The target was a LamB/YcsF family protein from Nonlabens, and the binder was a nanobody.

Target sequence: MKIIDLNCDLGEGMSNDELIMPHISSCNIACGGHAGDADSIKSSLQLAQKFNVRAGAHPSFEDRENFGRLKLDWSRARFRESVTRQLQLFTTTAADLQMKWHHIKMHGALYHATAHEESFAQWTVEWLQEFYPQKPIYSLPKSLLHDKCKEAGQPFIAEAFVDRAYLKNGSLVPRSQQEAVHETTEQALHQLISMAHHNQVTTLDGAHLELIADTYCIHGDNVKLVMQLPVLVKQLHQNQIQVAKYKA

Starting nanobody: EVQLVESGGGLVQPGGSLRLSCAASGFTNFGKYLIGWVRRAPGKGEELVAYLLSEVDNTWYADSVKGRFTISADISKNTAYLQMNSLRVEDTAVYYCARDFSLRGGRVYADYWGQGTLVTVSS

In silico complex, binder last:
């Protein structure tokens, strides 16, 4: 039996968080950049506590119109100011509820910018070392951010995606393309078995790519897969994979 | 050809009830598809109202309709239903049936849509 962390972005206004939370082991709560506010953070934290799900902050480019999926041309100062303010909203809310929190995961375009661009990756490690040296960041394995976190001694949790198709170069198929999203339990199960048991993923063109990850993501906007989470979790267990259950 | 045909709309007084139907044709295994109701009111964007996936017996409702609306399906008839009780003026909209949809930025993207049925709640 292999135990995995299954994570999902929550507090994003998808109105299906209650369908998701019983079946995952960690969540990434929108912090007011692309979605969310103090009230939604509070609700998401309370829901995570109810189901013993590890909660993390999900900061983003401040662009609600594009849901944080369009890269903004931030300076170092703007990056630090914005992500600090988003984290303070999250951490203040958690403290008011007397709740612990686990991790940080950037959202959308900021996730990719911090993983792949020298400036954003460096700013991120500097910011984490200064303010959150003991908190892991979820990001892509073998990325610039992964390397910089190793060098600096910053905790890092490598993330793979259950519900997204991969390209040969290890990147995700863009959401604009057909077949970018796996919507059935059959697709999700096959991909997660390959990643969890065999450290590999089958790319869109049928090749095999090595992929070593510590956490596996499912997206809440994938409504069809979300509705099937109870079935998926049962099928994972039948294939010797258990979603982690953390003690409060 | 996949078709989704809505029926059951009409004029009703506040507090009244209507039952919408979405008759599906042109595909098999109706229960394997996500089926939902989306409404568009004048001057407002679209709102996802309720959806179900019959194969796993799971449903979802928007907060605005929870406790008043019930989504169901008859798989043998390839038909989904929306029972709408305790109707309010705010429920006035064109109601569309949608198949296998996802959400992006608060918008619904479906592989197939019905043509819609008008529900008017008025005194």
């Amino acid at each position: 039996m292999k135990i995995i962390d299954l994570n999902c972005d929550l507090g994003e206004g998808m109105s299906n968080d209650e369908l998701i939370m019983p079946h995952i082991s960690s969540c990434n709560i929108a912090c007011g950049g692309h979605a969310g506010d103090a009230d939604s953070i509070k609700s998401s934290l309370q829901l995570a506590q109810k189901f013993n799900v590890r909660a993390g902050a999900h900061p983003s480019f401040e662009d609600r119109e594009n849901f944080g999926r369009l890269k903004l041309d931030w300076s170092r100062a703007r990056f630090r100011e914005s992500v600090t303010r988003q984290l303070q909203l999250f951490t203040t809310t958690a403290a008011d509820l007397q709740m612990k929190w686990h991790h940080i995961k950037m959202h959308g375009a900021l996730y990719h910018a911090t993983a792949h661009e020298e400036s954003f990756a460096q700013w991120t490690v500097e910011w984490l070392q200064e303010f959150y040296p003991q908190k892991p960041i979820y990001s892509l394995p073998k990325s610039l951010l992964h390397d910089k976190c190793k060098e600096a001694g910053q905790p890092f949790i490598a993330e793979a995606f259950v519900d997204r198709a991969y390209l040969k170069n290890g990147s995700l198929v863009p959401r604009s393309q057909q077949e970018a999203v796996h919507e059935t339990t059959e697709q999700a199960l096959h991909q997660l078995i390959s990643m969890a048991h065999h450290n590999q993923v089958t790319t869109l063109d049928g090749a095999h790519l090595e992929l070593i990850a510590d956490t596996y993501c499912i997206h809440g906007d994938n409504v069809k897969l979300v509705m099937q989470l109870p079935v998926l979790v049962k099928q994972l267990h039948q294939n010797q994979i258990q979603v982690a259950k953390y003690k409060a | 050809e996949v078709q989704l045909v809505e029926s059951g709309g009409g004029l009703v007084q506040p507090g009244g009830s209507l039952r919408l139907s979405c008759a599906a044709s042109g595909f098999t295994n109706f229960g394997k598809y996500l089926i939902g109701w989306v409404r568009r009111a004048p001057g407002k964007g679209e709102e996802l109202v309720a959806y179900l996936l019959s194969e796993v017996d799971n449903t979802w409702y928007a907060d605005s309709v929870k406790g008043r609306f019930t989504i169901s399906a008859d798989i043998s008839k390839n038909t989904a239903y929306l029972q709408m009780n305790s109707l309010r003026v705010e429920d006035t909209a064109v109601y569309y049936c949608a198949r296998d949809f996802s959400l992006r930025g608060g918008r619904v993207y479906a592989d197939y849509w019905g043509q819609g049925t008008l529900v008017t709640v008025s005194s």

The site centred on a target helix carrying Val223, Lys224, Met227 and Gln228, flanked by the stretch from Met14 to Leu19 and by a loop bearing Glu183. Residues are numbered sequentially along each chain, not by an antibody scheme. All structures and binding outcomes here were predicted by computer, not measured. Each mutant was built on, and compared with, the best design so far, called the template.

The first mutant combined L52W, L53Y and R104E. In CDR2, Leu53 lay against the target's Met227 and Gln228 and Leu52 grazed Met227, while Arg104 in CDR3 just reached target Arg175. The modelled interaction became much weaker, and the nanobody had no reliable placement. Two new aromatic rings may have crowded CDR2, though the charge reversal could also have mattered.

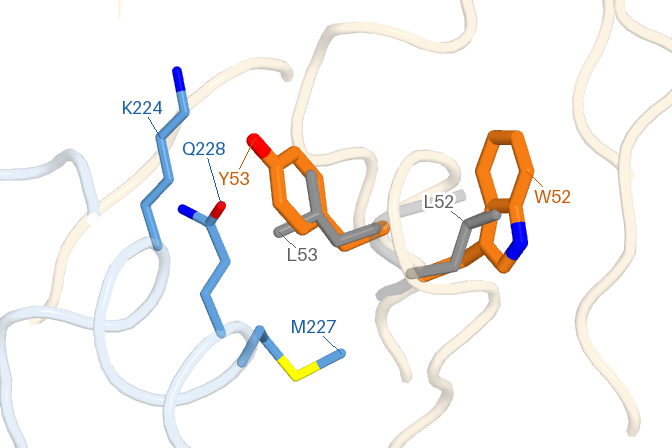
L53Y and L52W near target Lys224, Met227 and Gln228, with old side chains gray, new ones orange and target residues blue. Each close-up shows one of several predicted models, with close polar atoms joined by dashes; a bond that most other predictions lack is treated as absent in the text.

Next came T59Q, D100R and L103P. The binder's Thr59 only brushed target Leu19 and Met227, but Asp100 formed a salt bridge with target Lys224, and Leu103 touched target Met14 and Val223 while hydrogen bonding, backbone to backbone, with Asp221. The predicted interaction weakened sharply. No trustworthy complex emerged; plausibly arginine repelled the lysine, and proline, which lacks an amide hydrogen, disturbed the backbone pairing.

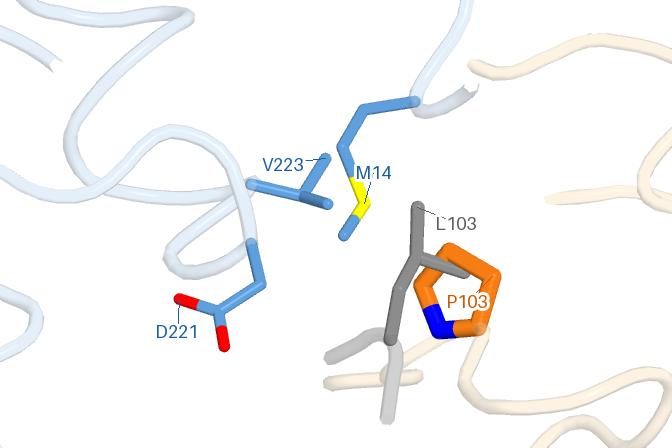
L103P, laid onto the template's pose, beside target Met14, Asp221 and Val223.

L34I, Y51W and L53T changed the patch facing the target helix, where Leu34 of CDR1 met Val223 and Lys224, Tyr51 of CDR2 met Val223 and Met227, and Leu53 met Met227 and Gln228. The result was a far weaker modelled interaction, with no dependable binding geometry. Reshaping all three side chains probably spoiled a close hydrophobic fit.

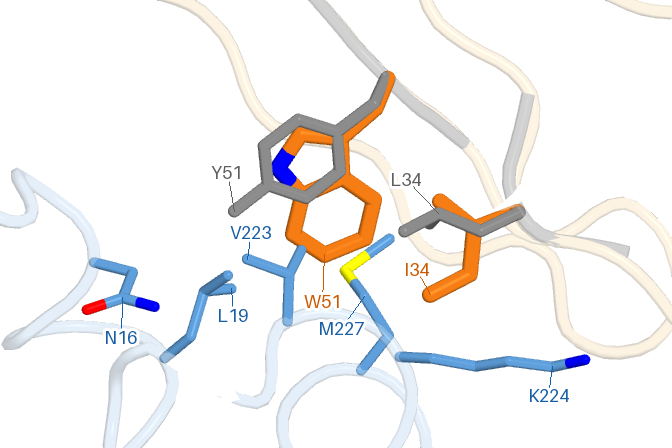
L34I and Y51W, superposed on the template's pose, with target Asn16, Leu19, Val223, Lys224 and Met227.

Another mutant carried S54A, N58S and D100E. In CDR2, Ser54 had no lasting contact, while Asn58 rested on target Met227 and hydrogen bonded to its backbone. Asp100 paired with target Lys224, close to the like-charged Glu183. In the model, the interaction got much weaker. Yet Ser58 and Glu100 kept those contacts, Ala54 stayed clear, and the binder's Phe101 settled onto target Val223, so the contacts did not explain the loss.

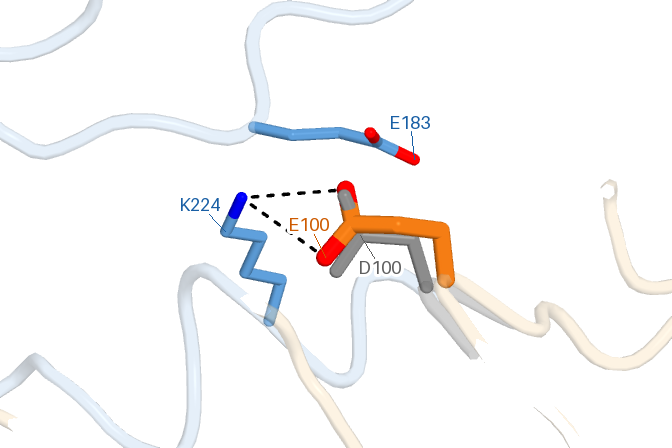
D100E with target Glu183 and Lys224.

L34W, Y51P and L103V replaced three binder residues that all touched target Val223 and, respectively, Lys224, Met227 and Met14. These mutations greatly weakened the predicted interaction and left the docking uncertain. Tryptophan may have been too bulky, and proline would have removed an aromatic surface while constraining the backbone, but the effects could not be separated.

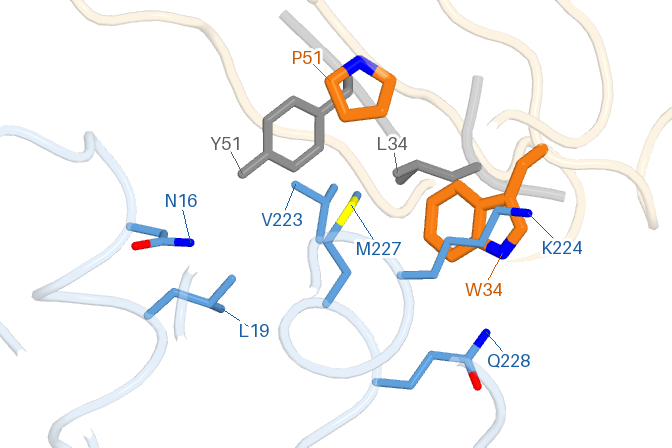
L34W and Y51P among target Asn16, Leu19, Val223, Lys224, Met227 and Gln228.

K32N was tested alone, at a CDR1 position whose backbone hydrogen bonded to target Lys224. The modelled interaction got weaker. Asn32 kept that bond, so the contacts offered no clear reason.

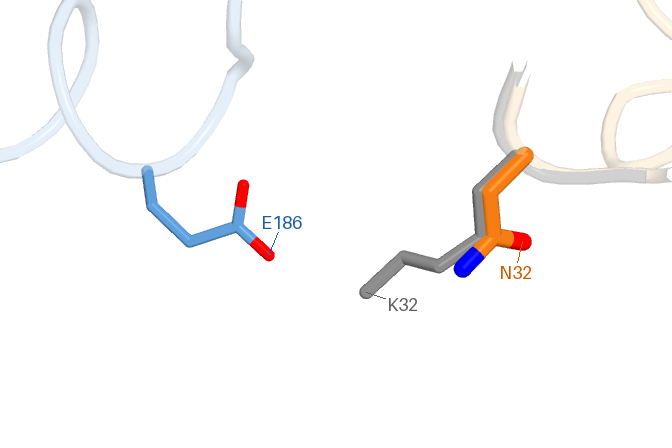
K32N with target Glu186.

L52M and N58R both fell in CDR2, where Leu52 skimmed target Met227 and Asn58 lay on it and bonded to its backbone. The predicted interaction grew stronger, and this mutant became the template. Met52 remained peripheral, whereas Arg58 hydrogen bonded to the backbone of target Leu19, Val226 and Met227 and lay along Leu19, Met227 and Pro230. Arginine's reach and multiple donors suit exposed carbonyls, which made it the likelier contributor, although neither mutation was tested alone.

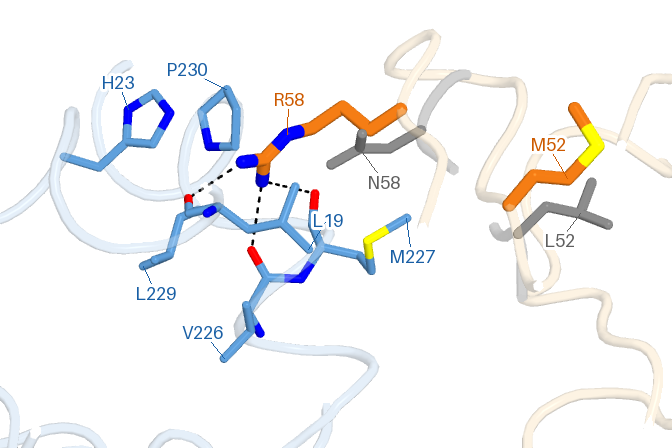
N58R and L52M near target Leu19, His23, Val226, Met227, Leu229 and Pro230.

On that template, R58S and D100E altered the arginine bridging those stretches of target backbone and the aspartate paired with target Lys224. A much weaker modelled interaction followed. Ser58 still touched Met227 but made none of the hydrogen bonds. Glu100 kept the salt bridge while approaching target Glu183, and the binder's Lys66 gained a salt bridge to target Glu18. The lost arginine network was a likely cost, perhaps with repulsion between the acids.

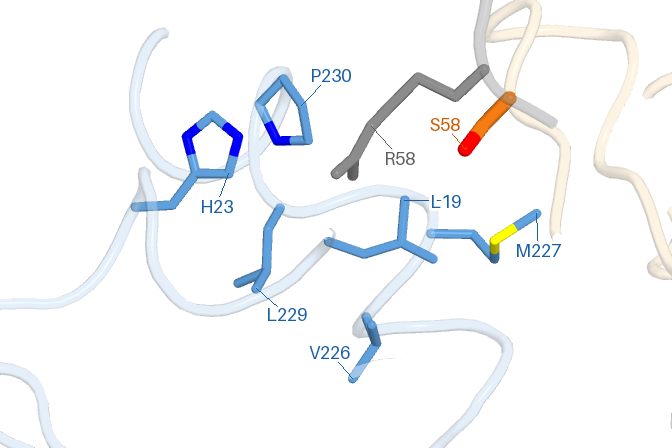
R58S near target Leu19, His23, Val226, Met227, Leu229 and Pro230.

F101I changed a CDR3 residue in only glancing contact with target Val223. The modelled interaction strengthened, and the mutation was carried forward. Ile101 itself just grazed Val223 and Lys224. Elsewhere, the binder's Trp60 gained a hydrogen bond to the backbone of target Met14, framework Asp63 gained one to target Ser15, and Asp100 lost its close packing with Lys224. The benefit therefore seemed indirect, perhaps because a smaller side chain let the nanobody sit differently.

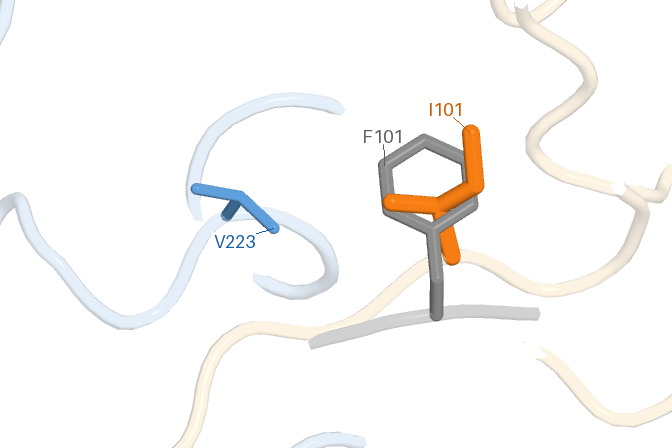
F101I beside target Val223.

L53I, R58K and L103Q came next. Leu53 had covered target Met227 and Gln228, Arg58 had bonded to the target backbone, and Leu103 had leaned on target Val223. The predicted interaction was far weaker, and no convincing arrangement was found. Lysine keeps arginine's charge but not its broad, flat array of donors, and glutamine is a polar partner for valine; either, or the branching of isoleucine, could have contributed.

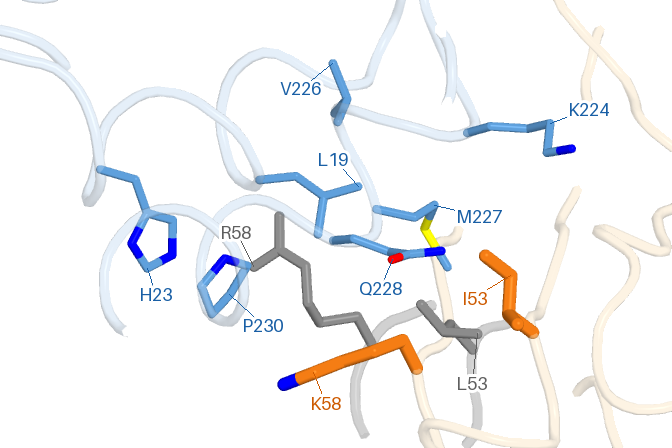
R58K and L53I with target Leu19, His23, Lys224, Val226, Met227, Gln228 and Pro230.

Y51N, L53M and S102R involved Tyr51, on target Val223 and Met227, Leu53, on Met227 and Gln228, and Ser102 of CDR3, lightly touching Glu183, Val223 and Lys224. The interaction weakened greatly in the model. Asn51 scarcely reached Met227 and Met53 retained only Gln228, while Arg102 formed a salt bridge with Glu183. Apparently the new ion pair could not repay the loss of hydrophobic cover over the helix.

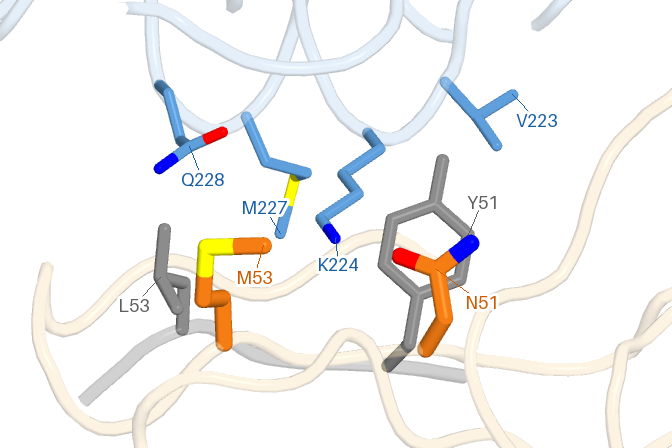
L53M and Y51N facing target Val223, Lys224, Met227 and Gln228.

L34I was then made by itself, with Leu34 now nestled against target Val223, Lys224 and Met227. It gave a weaker modelled interaction. Ile34 touched the same residues, so the cause was not evident, though branching nearer the backbone may have fitted less well.

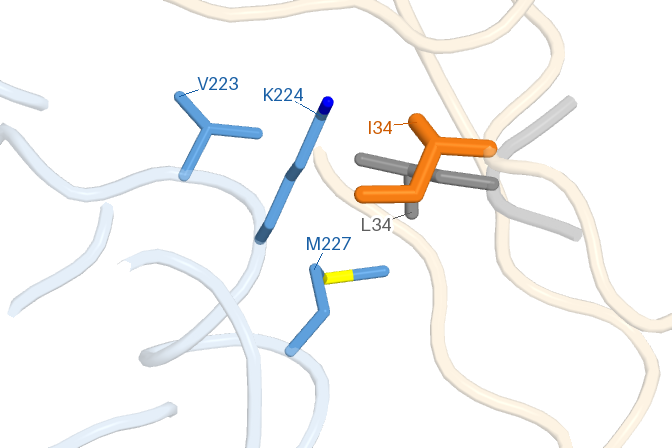
L34I against target Val223, Lys224 and Met227.

L53Y, S102M and L103M exchanged the leucine on target Met227 and Gln228, the serine near target Glu183, and the leucine on target Val223. The computed interaction came out much weaker. Tyr53 and Met103 kept their predecessors' partners, and Met102 pressed against Glu183. No lost contact accounted for the result; a nonpolar side chain beside a carboxylate was one possible cost.

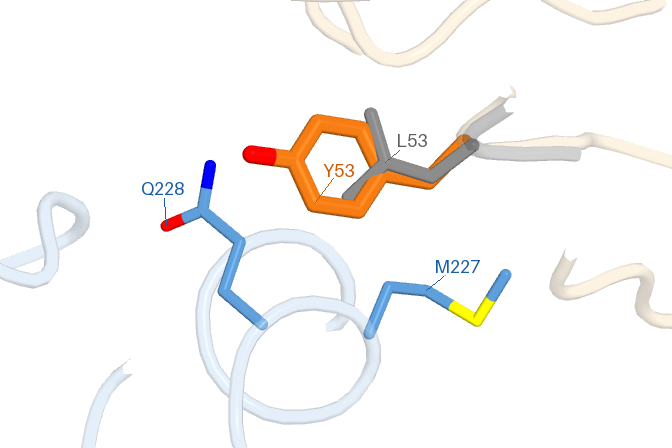
L53Y beside target Met227 and Gln228.

L53H, D57G and G105Y combined another change over target Met227 and Gln228 with mutations at CDR2 Asp57 and CDR3 Gly105, neither of which had a persistent contact. The modelled interaction got stronger, making this the new template. His53 preserved the leucine's contacts, and Gly57 stayed off the target. Tyr105 lay against target Arg175 and Ser176 and hydrogen bonded to their backbone. That added foothold was the most visible explanation, though the other mutations may have helped.

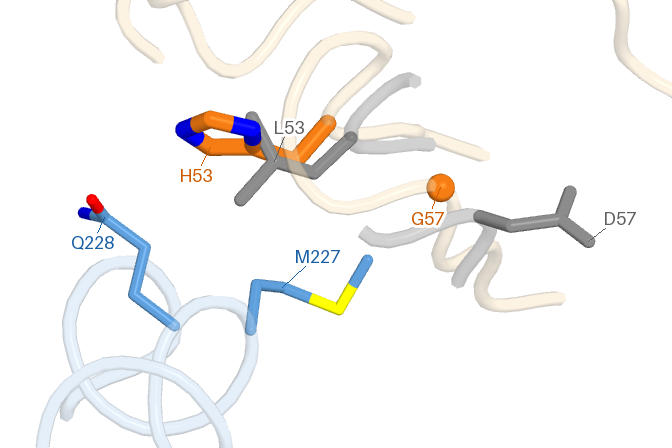
L53H and D57G with target Met227 and Gln228.

Y51G, R58Q and Y105Q replaced the ring on target Val223 and Met227, the arginine spanning target Leu19 and the helix, and the ring on target Arg175 and Ser176. Together they made the predicted interaction far weaker. Gly51 hardly met Met227, while Gln58 kept only Met227 and Gln105 only Arg175, both without hydrogen bonds. The binder's His53 also left Met227, and Trp60 lost its bonds to the backbone of target Met14 and Ser15. New contacts from binder Val56, Trp60 and Asp63 suggested a shifted interface that did not make up the difference.

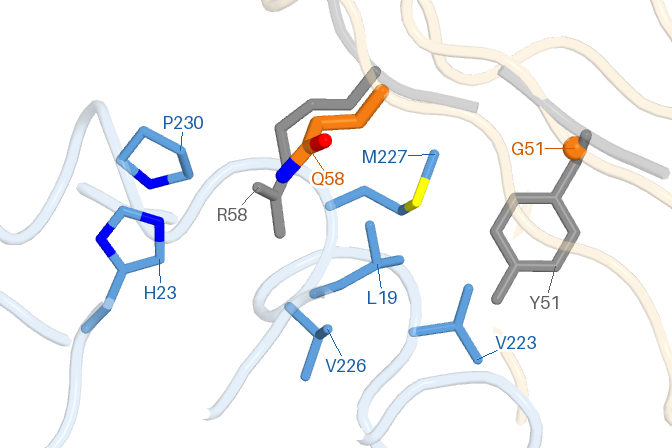
R58Q and Y51G among target Leu19, His23, Val223, Val226, Met227 and Pro230.

The best design overall carried L52M, L53H, D57G, N58R, F101I and G105Y. Its modelled interaction was far stronger than that of the starting nanobody, and its interface was predicted with confidence.

Final nanobody: EVQLVESGGGLVQPGGSLRLSCAASGFTNFGKYLIGWVRRAPGKGEELVAYMHSEVGRTWYADSVKGRFTISADISKNTAYLQMNSLRVEDTAVYYCARDISLRYGRVYADYWGQGTLVTVSS

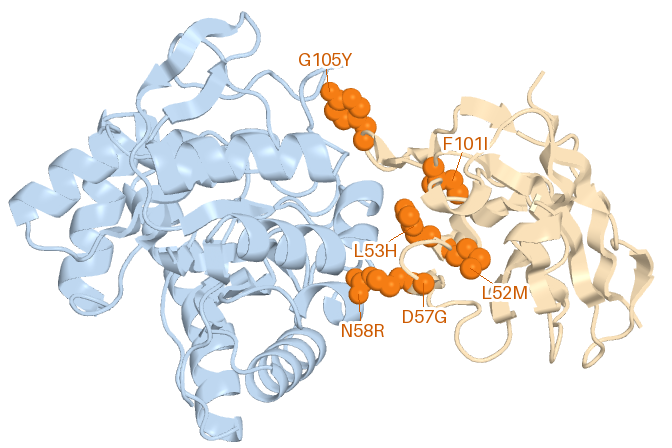
The whole final complex, with the target pale blue, the binder pale orange and side chains that differ from the start as orange spheres.

The predictions favored a binder that covered the target helix around Val223 and Met227 with closely fitting, largely hydrophobic side chains: Leu34, Tyr51 and Leu103, with leucine or histidine at 53. Around that core they favored Asp100 for the salt bridge to target Lys224, and large side chains that could both pack and hydrogen bond to target backbone: Arg58 at Leu19, Val226 and Met227, Trp60 at Met14 and Ser15, and Tyr105 at Arg175 and Ser176. Single mutations supported isoleucine over phenylalanine at binder position 101, leucine over isoleucine at 34, and lysine over asparagine at 32. Less directly, the combined mutants argued against replacing Tyr51, Asp100 or Leu103, shortening Arg58, or trading cover of the helix for a peripheral salt bridge.